# How an antibody Fv meets transcription elongation factor 1 homolog

The starting design is an antibody Fv that lies across loops and a helix of transcription elongation factor 1 homolog from Protostomia.

Target: MGRRKSKRKPPPKKKLTEPLAEQFNCPFCSYNSSCEVKMDKRRNLAKITCRVCQEDFKTIIHYLSEPIDVYNDWIDMCEAKN

Starting Fv: VH: QVQLQQSGPGLVKPSGTLSLTCAVSGASLTRLQRLSWVRQSPGRGLEWIGGIIVGVMRAYSPSLKSRVTMSVDQPKNQFSLHLTSVTAADTAVYYCARYYNETVYWGQGTLVTVSS VL: DIQLTQSPSSLSVSVGDRVTITCRASQAIGLALAWYQQKPGKAPKLLLYAASDLQSGVPSRFSGSGSGTDFTLTISSLQPEDFATYYCQHLSIKHFFGGGTKVEIK

The predicted pose of the binder on its target:
């Protein structure tokens, strides 16, 4: 058993990862940065989900939609139903 | 530091209305904050009465929702509970609470007795 | 609506004992559970948020675990100041509490 300084392999070259998703505070469970938006602009669909309390909202989006628009739509929907 | 100070009468007649106010200092009541009322009687544990997400919605315990209203006065930095048609079963210590930023702040508690 | 069932309803224990309290949700609730300690005449004190996130100033002998429907609060070595009633709470649209667990001196 030799000490194998050459047995370390260079790490595999990583592909460029997606940008970090915008995360929003959850008003239901009051947890910070627990709501993540997933946007599918090809299908014009988005979903926001709190990873703590699992409350979610699905909505139709368009080519100019941004994650903050989905969050605001969610809050506006809650407000309209009250 | 955030503090919640409760006020309101400690004695209410049967069939009357229980009214409590919670004044918040050290933080402003802003949109999306979660405000709650909770009570506790000797034969019961903690009972959630209802809550407000400021500027968004209200939700109430199903067993109480026909008799309960809650409101927020943002300029006065206060929120309130009204419970109508009270009976002896509503005798309890009442607490206000504010949930924000992964924590909760509690009022000091108010014993409300329903009695003639 | 979610129901939370705490077990046991009471415990008789000694200082130094390991204490385990459970909370079961009637439906899966993710991590949306808080644990509180309450002493007579006092407002509840938050111990754990989101099932396992220990609050600032809470001793490390308190820990929480679980997700979905089954949750546990553990006190690794009970201290004299830990005799109290413990509650779980669901954290979503409605904030229902469990029935409580009274931890008493044996």
């Amino acid at each position: 058993m030799g000490r194998r300084k050459s047995k370390r392999k260079p790490p595999p070259k990583k592909k460029l990862t997606e940008p970090l998703a915008e995360q929003f505070n959850c008003p239901f469970c009051s947890y910070n940065s627990s709501c993540e938006v997933k946007m599918d602009k090809r299908r014009n669909l988005a979903k926001i989900t709190c990873r703590v309390c699992q409350e979610d909202f699905k909505t139709i989006i368009h080519y100019l939609s941004e994650p903050i628009d989905v969050y605001n739509d969610w809050i506006d929907m809650c407000e309209a139903k009250n | 530091q955030v503090q919640l100070q409760q006020s309101g009468p400690g004695l209410v007649k049967p069939s009357g209305t229980l009214s409590l106010t919670c004044a918040v200092s050290g933080a402003s009541l802003t949109r999306l904050q979660r405000l709650s009322w909770v009570r506790q009687s000797p034969g019961r544990g903690l009972e959630w009465i209802g809550g407000i997400i400021v500027g968004v919605m209200r939700a109430y315990s199903p067993s109480l929702k026909s008799r309960v209203t809650m409101s927020v006065d943002q300029p006065k930095n206060q929120f309130s509970l009204h419970l109508t048609s009270v009976t002896a079963a509503d005798t309890a210590v009442y607490y206000c609470a504010r949930y924000y930023n992964e924590t909760v702040y509690w009022g000091q508690g108010t014993l409300v007795t329903v009695s003639s | 609506d979610i129901q939370l069932t705490q077990s046991p309803s009471s415990l008789s224990v000694s200082v130094g004992d390991r204490v385990t309290i459970t909370c079961r949700a009637s439906q899966a609730i993710g991590l949306a559970l808080a644990w509180y300690q309450q002493k007579p005449g006092k407002a509840p004190k938050l111990l754990l948020y989101a099932a396992s996130d220990l609050q600032s100033g809470v001793p490390s002998r308190f820990s929480g675990s679980g997700s979905g429907t089954d949750f546990t609060l553990t006190i690794s070595s009970l201290q004299p100041e830990d005799f109290a009633t413990y509650y779980c709470q669901h954290l979503s649209i409605k904030h229902f509490f469990g029935g409580g667990t009274k931890v008493e001196i044996k």

HC and LC mark the binder's heavy and light chains, each numbered sequentially. Both grip the target loop from Pro27 to Asn32. HC CDR1 and CDR2 also cover the target helix bearing Ile75, Cys78 and Glu79, while LC CDR1 makes backbone hydrogen bonds with target Val52.

Structures and outcomes here are computed, with each verdict resting on a predicted interface's score rather than an experiment. Every mutant is built on, and compared with, the best design so far, called the incumbent.

## The target's C-terminus and the light chain loops

HC R58T replaces an arginine whose backbone hydrogen-bonds to target Asn82. Predicted affinity increases, and this mutant becomes the incumbent. Threonine keeps the bond, and nearby HC Val56 gains contact with target Glu79. The shorter, branched side chain may help the loop settle against the helix.

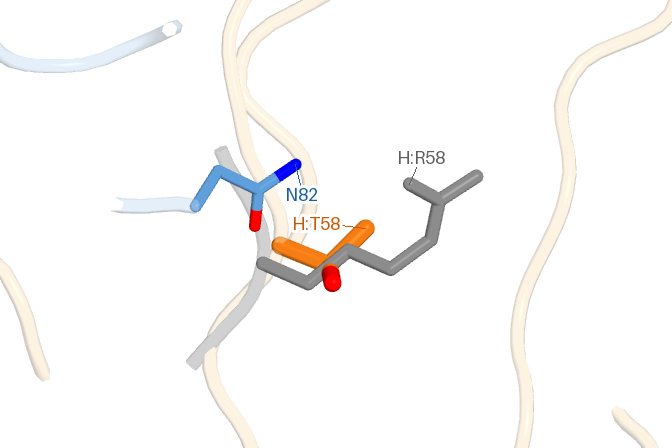
HC R58T beside target Asn82, with the old side chain gray, the new one orange and the target blue. In every panel, a dashed line is a polar contact in that particular model; some don't hold up in repeat predictions, and the text doesn't count them.

LC L31M+S92L changes a leucine that meets target Val52 through packing and a backbone bond, and a serine that hydrogen-bonds to target Glu55. The pair is predicted to bind far worse. No reliable pose emerges, so contacts cannot explain the loss.

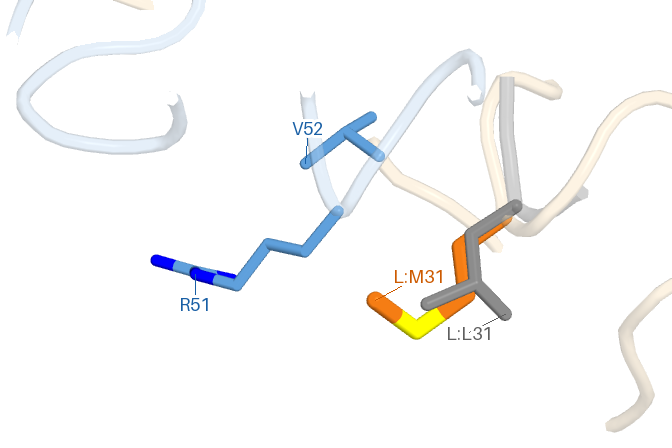
LC L31M with target Arg51 and Val52.

In HC Y100D + LC L91K+I93L, the original tyrosine grazes target Ser30, the leucine rests on target Cys29, and the isoleucine touches target Phe28 and Glu55. The mutant is inferior by the score. LC Lys91 meets target Tyr31 instead, LC Leu93 keeps only Phe28, and HC Glu102 loses its backbone bond to Ser30. The new charges may disturb the fit around this loop, though no mutation is tested alone.

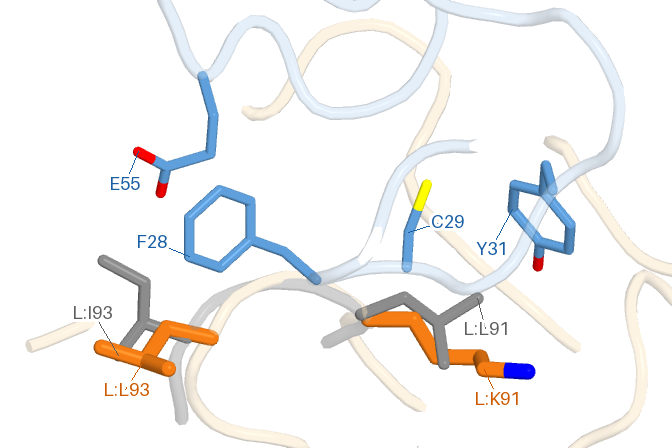
LC L91K+I93L with target Phe28, Cys29, Tyr31 and Glu55.

## The helix and its neighboring loops

HC L32F + LC A32W alters a leucine nestled against target Pro27, Tyr71 and Ile75, and an alanine that touches target Cys53 and bonds to the Val52 backbone. Predicted affinity decreases sharply, and the Fv cannot be placed with confidence. Crowding by either ring is a plausible cause.

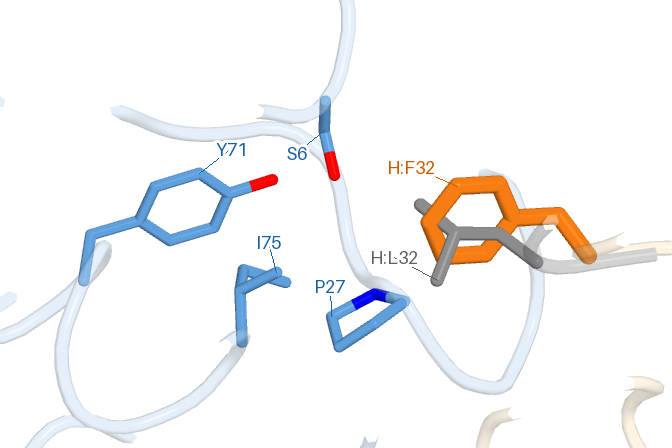
HC L32F with target Ser6, Pro27, Tyr71 and Ile75.

HC Y100E puts an acid in place of the tyrosine that brushes target Ser30. Predicted binding is essentially unchanged, and the incumbent stays. Glutamate finds no lasting partner, suggesting that this side chain contributes little to the interface.

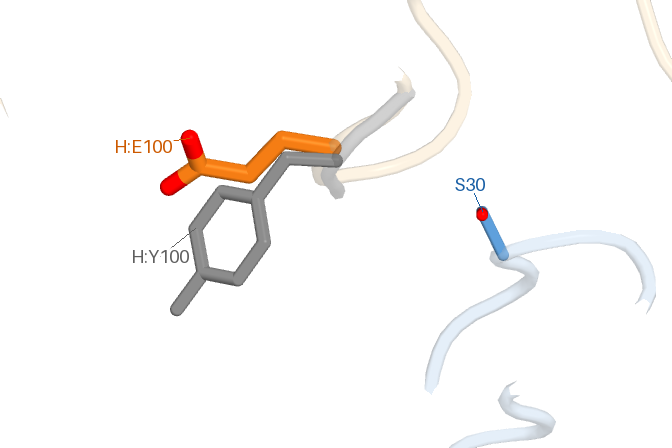
HC Y100E near target Ser30.

HC V56H + LC I29Y+H95W reaches three sites. The valine lies on target Ile75, Cys78 and Glu79, the isoleucine skims target Val52 through Gln54, and the histidine hydrogen-bonds to the target Phe28 backbone. Together the mutations are predicted to impair binding severely. Each adds bulk, but without a dependable pose, a clash is only a guess.

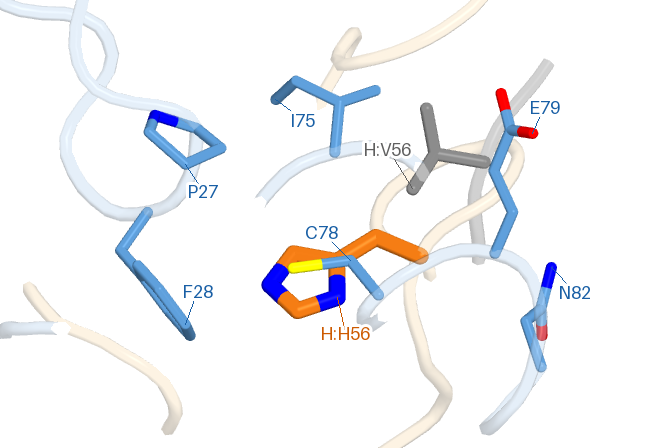
HC V56H with nearby target residues, including Ile75, Cys78 and Glu79.

## Around target Tyr31 and Asn82

HC T58N + LC Y49T changes the threonine bonded to target Asn82 and a framework tyrosine that lies against target Cys29 and Tyr31, hydrogen-bonding to the Cys29 backbone. This mutant is predicted to bind worse. HC Asn58 preserves the backbone bond, whereas LC Thr49 scarcely reaches Tyr31. Losing the tyrosine's ring and long reach seems the likelier cause.

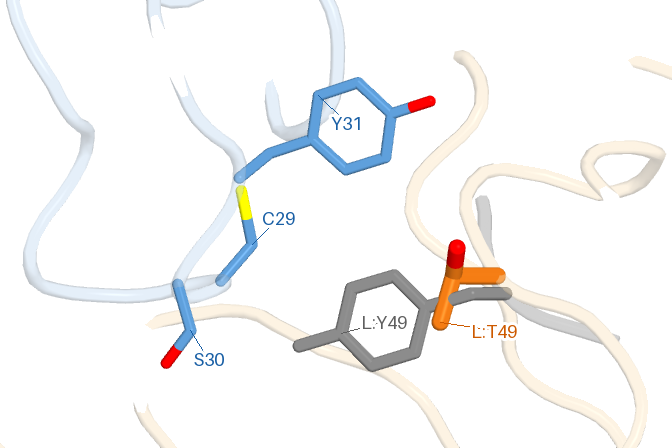
LC Y49T with target Cys29, Ser30 and Tyr31.

HC T58H+Y100Q+E102L revisits the threonine at target Asn82 and the tyrosine near target Ser30. It also replaces a glutamate that presses against target Tyr31 and Asn32 and bonds to the Ser30 and Asn32 backbones. By the score, it is far inferior. No trustworthy pose results; leucine's inability to form side-chain hydrogen bonds is one possible factor.

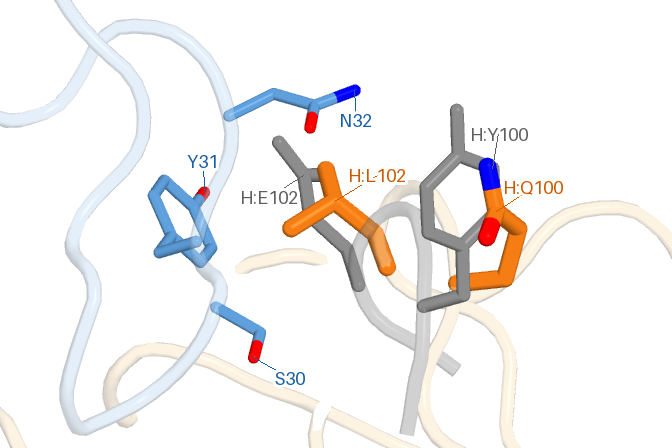
HC Y100Q+E102L with target Ser30, Tyr31 and Asn32.

HC M57S+T58S + LC S92F swaps two residues that contact target Asn82, along with the serine bonded to target Glu55. Predicted affinity decreases greatly. The binding geometry is uncertain, leaving lost HC packing and added LC bulk as unresolved explanations.

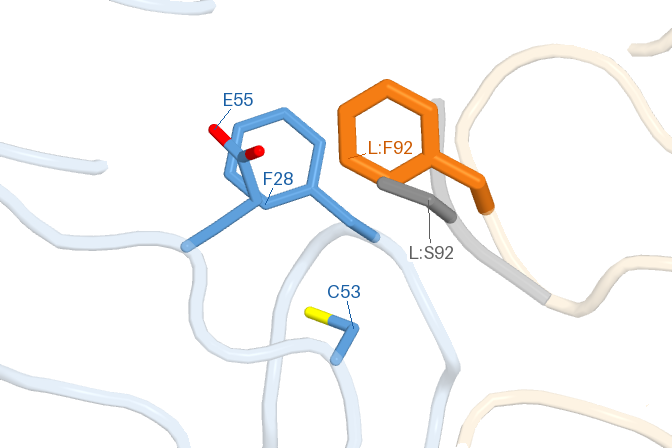
LC S92F with target Phe28, Cys53 and Glu55.

## Heavy chain contacts, from CDR1 to CDR3

HC L32W+Y99F changes the leucine against target Pro27, Tyr71 and Ile75, and a tyrosine in glancing contact with target Ser30. The mutant is predicted to bind much worse. Tryptophan keeps the leucine's partners, and phenylalanine has no steady contact. Although LC Ile93 gains a backbone bond to target Phe28, HC Ile53 loses that residue, and HC Val56 loses target Cys78 and Glu79. A large ring at HC position 32 may push CDR2 away, which would also fit the mutant containing HC L32F.

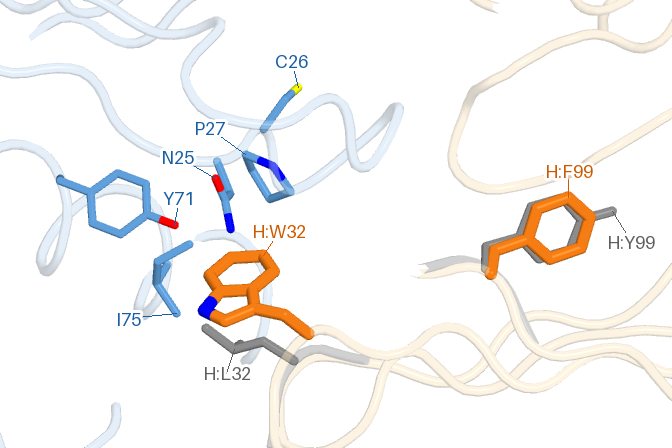
HC L32W+Y99F near target Pro27, Tyr71 and Ile75, with the old binder laid onto the new pose.

HC E102N + LC L91W+S92M replaces the glutamate along target Ser30 to Asn32, the leucine on target Cys29 and the serine bonded to target Glu55. Predicted affinity decreases steeply. HC Asn102 lacks the Ser30 bond, LC Trp91 stays on Cys29, and LC Met92 touches target Cys53. HC Arg31 gains a salt bridge to target Asp76, but HC Val56 leaves target Ile75 and Glu79, and HC Thr58 releases target Asn82. The larger LC side chains may tilt the Fv.

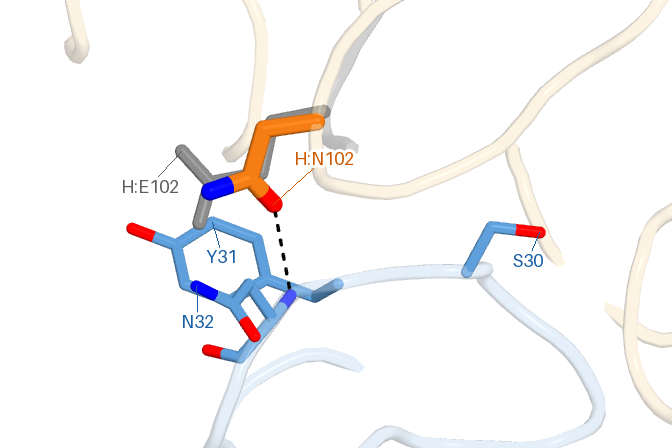
HC E102N with target Ser30, Tyr31 and Asn32.

HC V56N alone changes the valine on target Ile75, Cys78 and Glu79. It is predicted to impair binding substantially. Asparagine still touches Glu79 and hydrogen-bonds to the Ile75 backbone, but no longer packs against Ile75 or Cys78. The polar bond apparently cannot repay the lost hydrophobic fit.

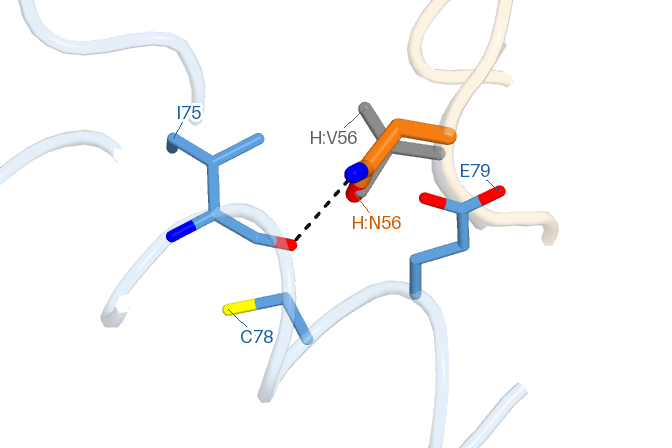
HC V56N with target Ile75, Cys78 and Glu79.

## The target's Phe28 and Val52 loops

HC R34Y+E102N replaces an arginine bonded to the target Phe28 backbone and the glutamate along target Ser30 to Asn32. The pair is superior by the score and joins HC R58T in the incumbent. HC Tyr34 only grazes target Pro27 and Ser30, while HC Asn102 keeps its bonds to the Ser30 and Asn32 backbones. New backbone bonds link HC Asn101 to Ser30 and HC Val56 to target Asn82. These may outweigh the contacts that LC Ser92 and Ile93 lose around target Glu55 and Phe28. Evidently HC E102N can be accommodated, depending on its companions.

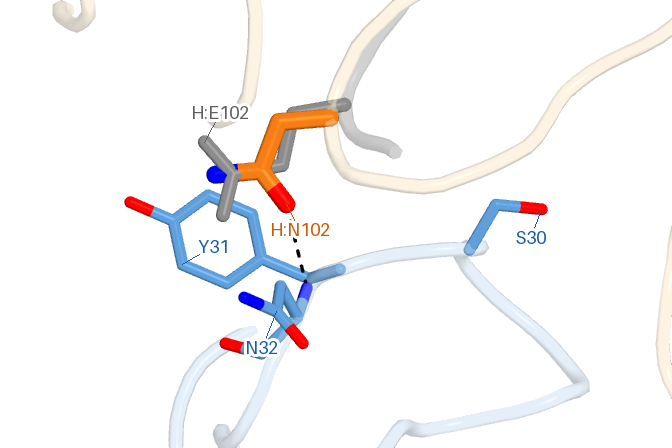
HC E102N alongside target Ser30, Tyr31 and Asn32.

HC L35V+V104A + LC H95R changes two residues without steady target contacts and a histidine that now hardly reaches target Phe28. The combination is predicted to improve binding, and all three mutations carry forward. The HC positions still lack steady contacts, but LC Arg95 hydrogen-bonds to the Phe28 backbone and target Ser30 while lying against target Cys29. Arginine's reach and hydrogen-bond donors offer a likely explanation, although the HC mutations could help indirectly.

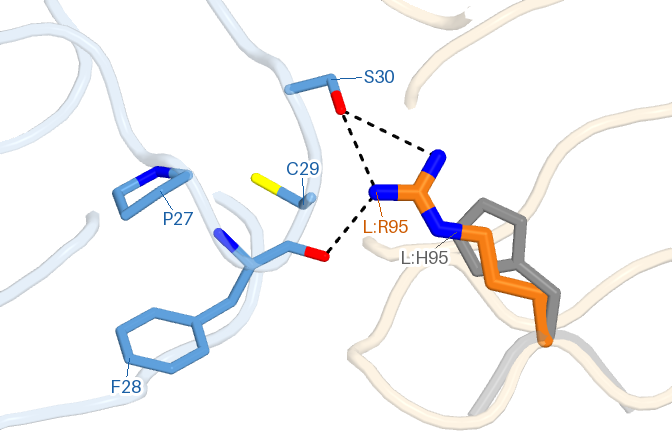
LC H95R with target Pro27, Phe28, Cys29 and Ser30.

LC G30Y adds a ring where glycine lightly touches target Val52 and Gln54. Predicted affinity holds about level, so the incumbent remains. Tyrosine rests against Gln54, but LC Ala32 loses its backbone bond to Val52, perhaps canceling the gain.

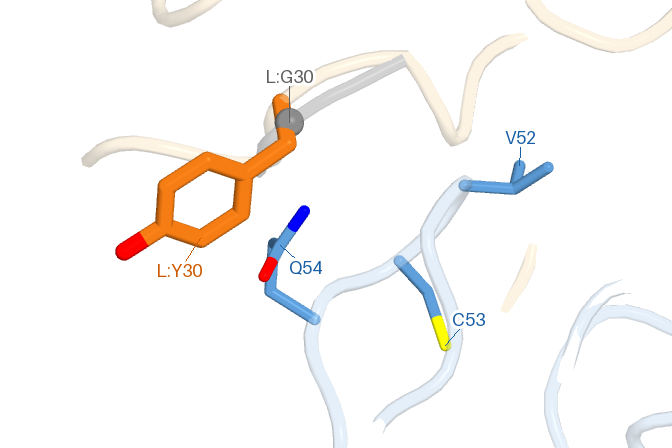
LC G30Y with target Val52, Cys53 and Gln54.

## What the target's surface asks for

The best design carries HC R34Y+L35V+R58T+E102N+V104A and LC H95R. It is far superior to the start by the score, and its interface is confidently predicted.

Final Fv: VH: QVQLQQSGPGLVKPSGTLSLTCAVSGASLTRLQYVSWVRQSPGRGLEWIGGIIVGVMTAYSPSLKSRVTMSVDQPKNQFSLHLTSVTAADTAVYYCARYYNNTAYWGQGTLVTVSS VL: DIQLTQSPSSLSVSVGDRVTITCRASQAIGLALAWYQQKPGKAPKLLLYAASDLQSGVPSRFSGSGSGTDFTLTISSLQPEDFATYYCQHLSIKRFFGGGTKVEIK

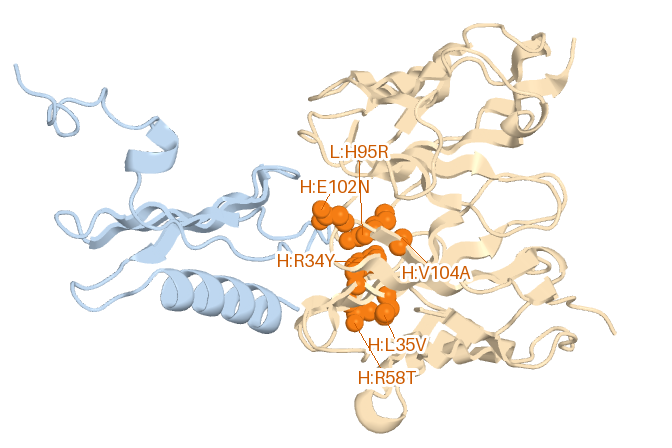
The whole final complex, with the target pale blue, the binder pale orange and side chains that differ from the start as orange spheres.

Along the target helix, the predictions favor modest hydrophobic side chains: HC Val56 on Ile75 and Cys78, and HC Leu32 among Pro27, Tyr71 and Ile75. Around them, HC Ile53 covers target Pro27 and Phe28, HC Arg31 pairs with target Glu79, and threonine is preferred to arginine at HC position 58, whose backbone holds target Asn82.

Along target Phe28 to Asn32, they favor polar partners for the loop's backbone, supplied by HC Asn101, HC Asn102, LC Arg95 and the aromatic LC Tyr49. LC Leu91 rests on target Cys29, while LC Leu31 and the small LC Ala32 hold target Val52.

The clearest thing to avoid is trading the hydrophobic packing of HC Val56 for a polar contact. Aromatic rings at HC position 32, bulky residues at LC position 92 and shortening LC Tyr49 also look unfavorable in the predictions, though that evidence comes only from combined mutations.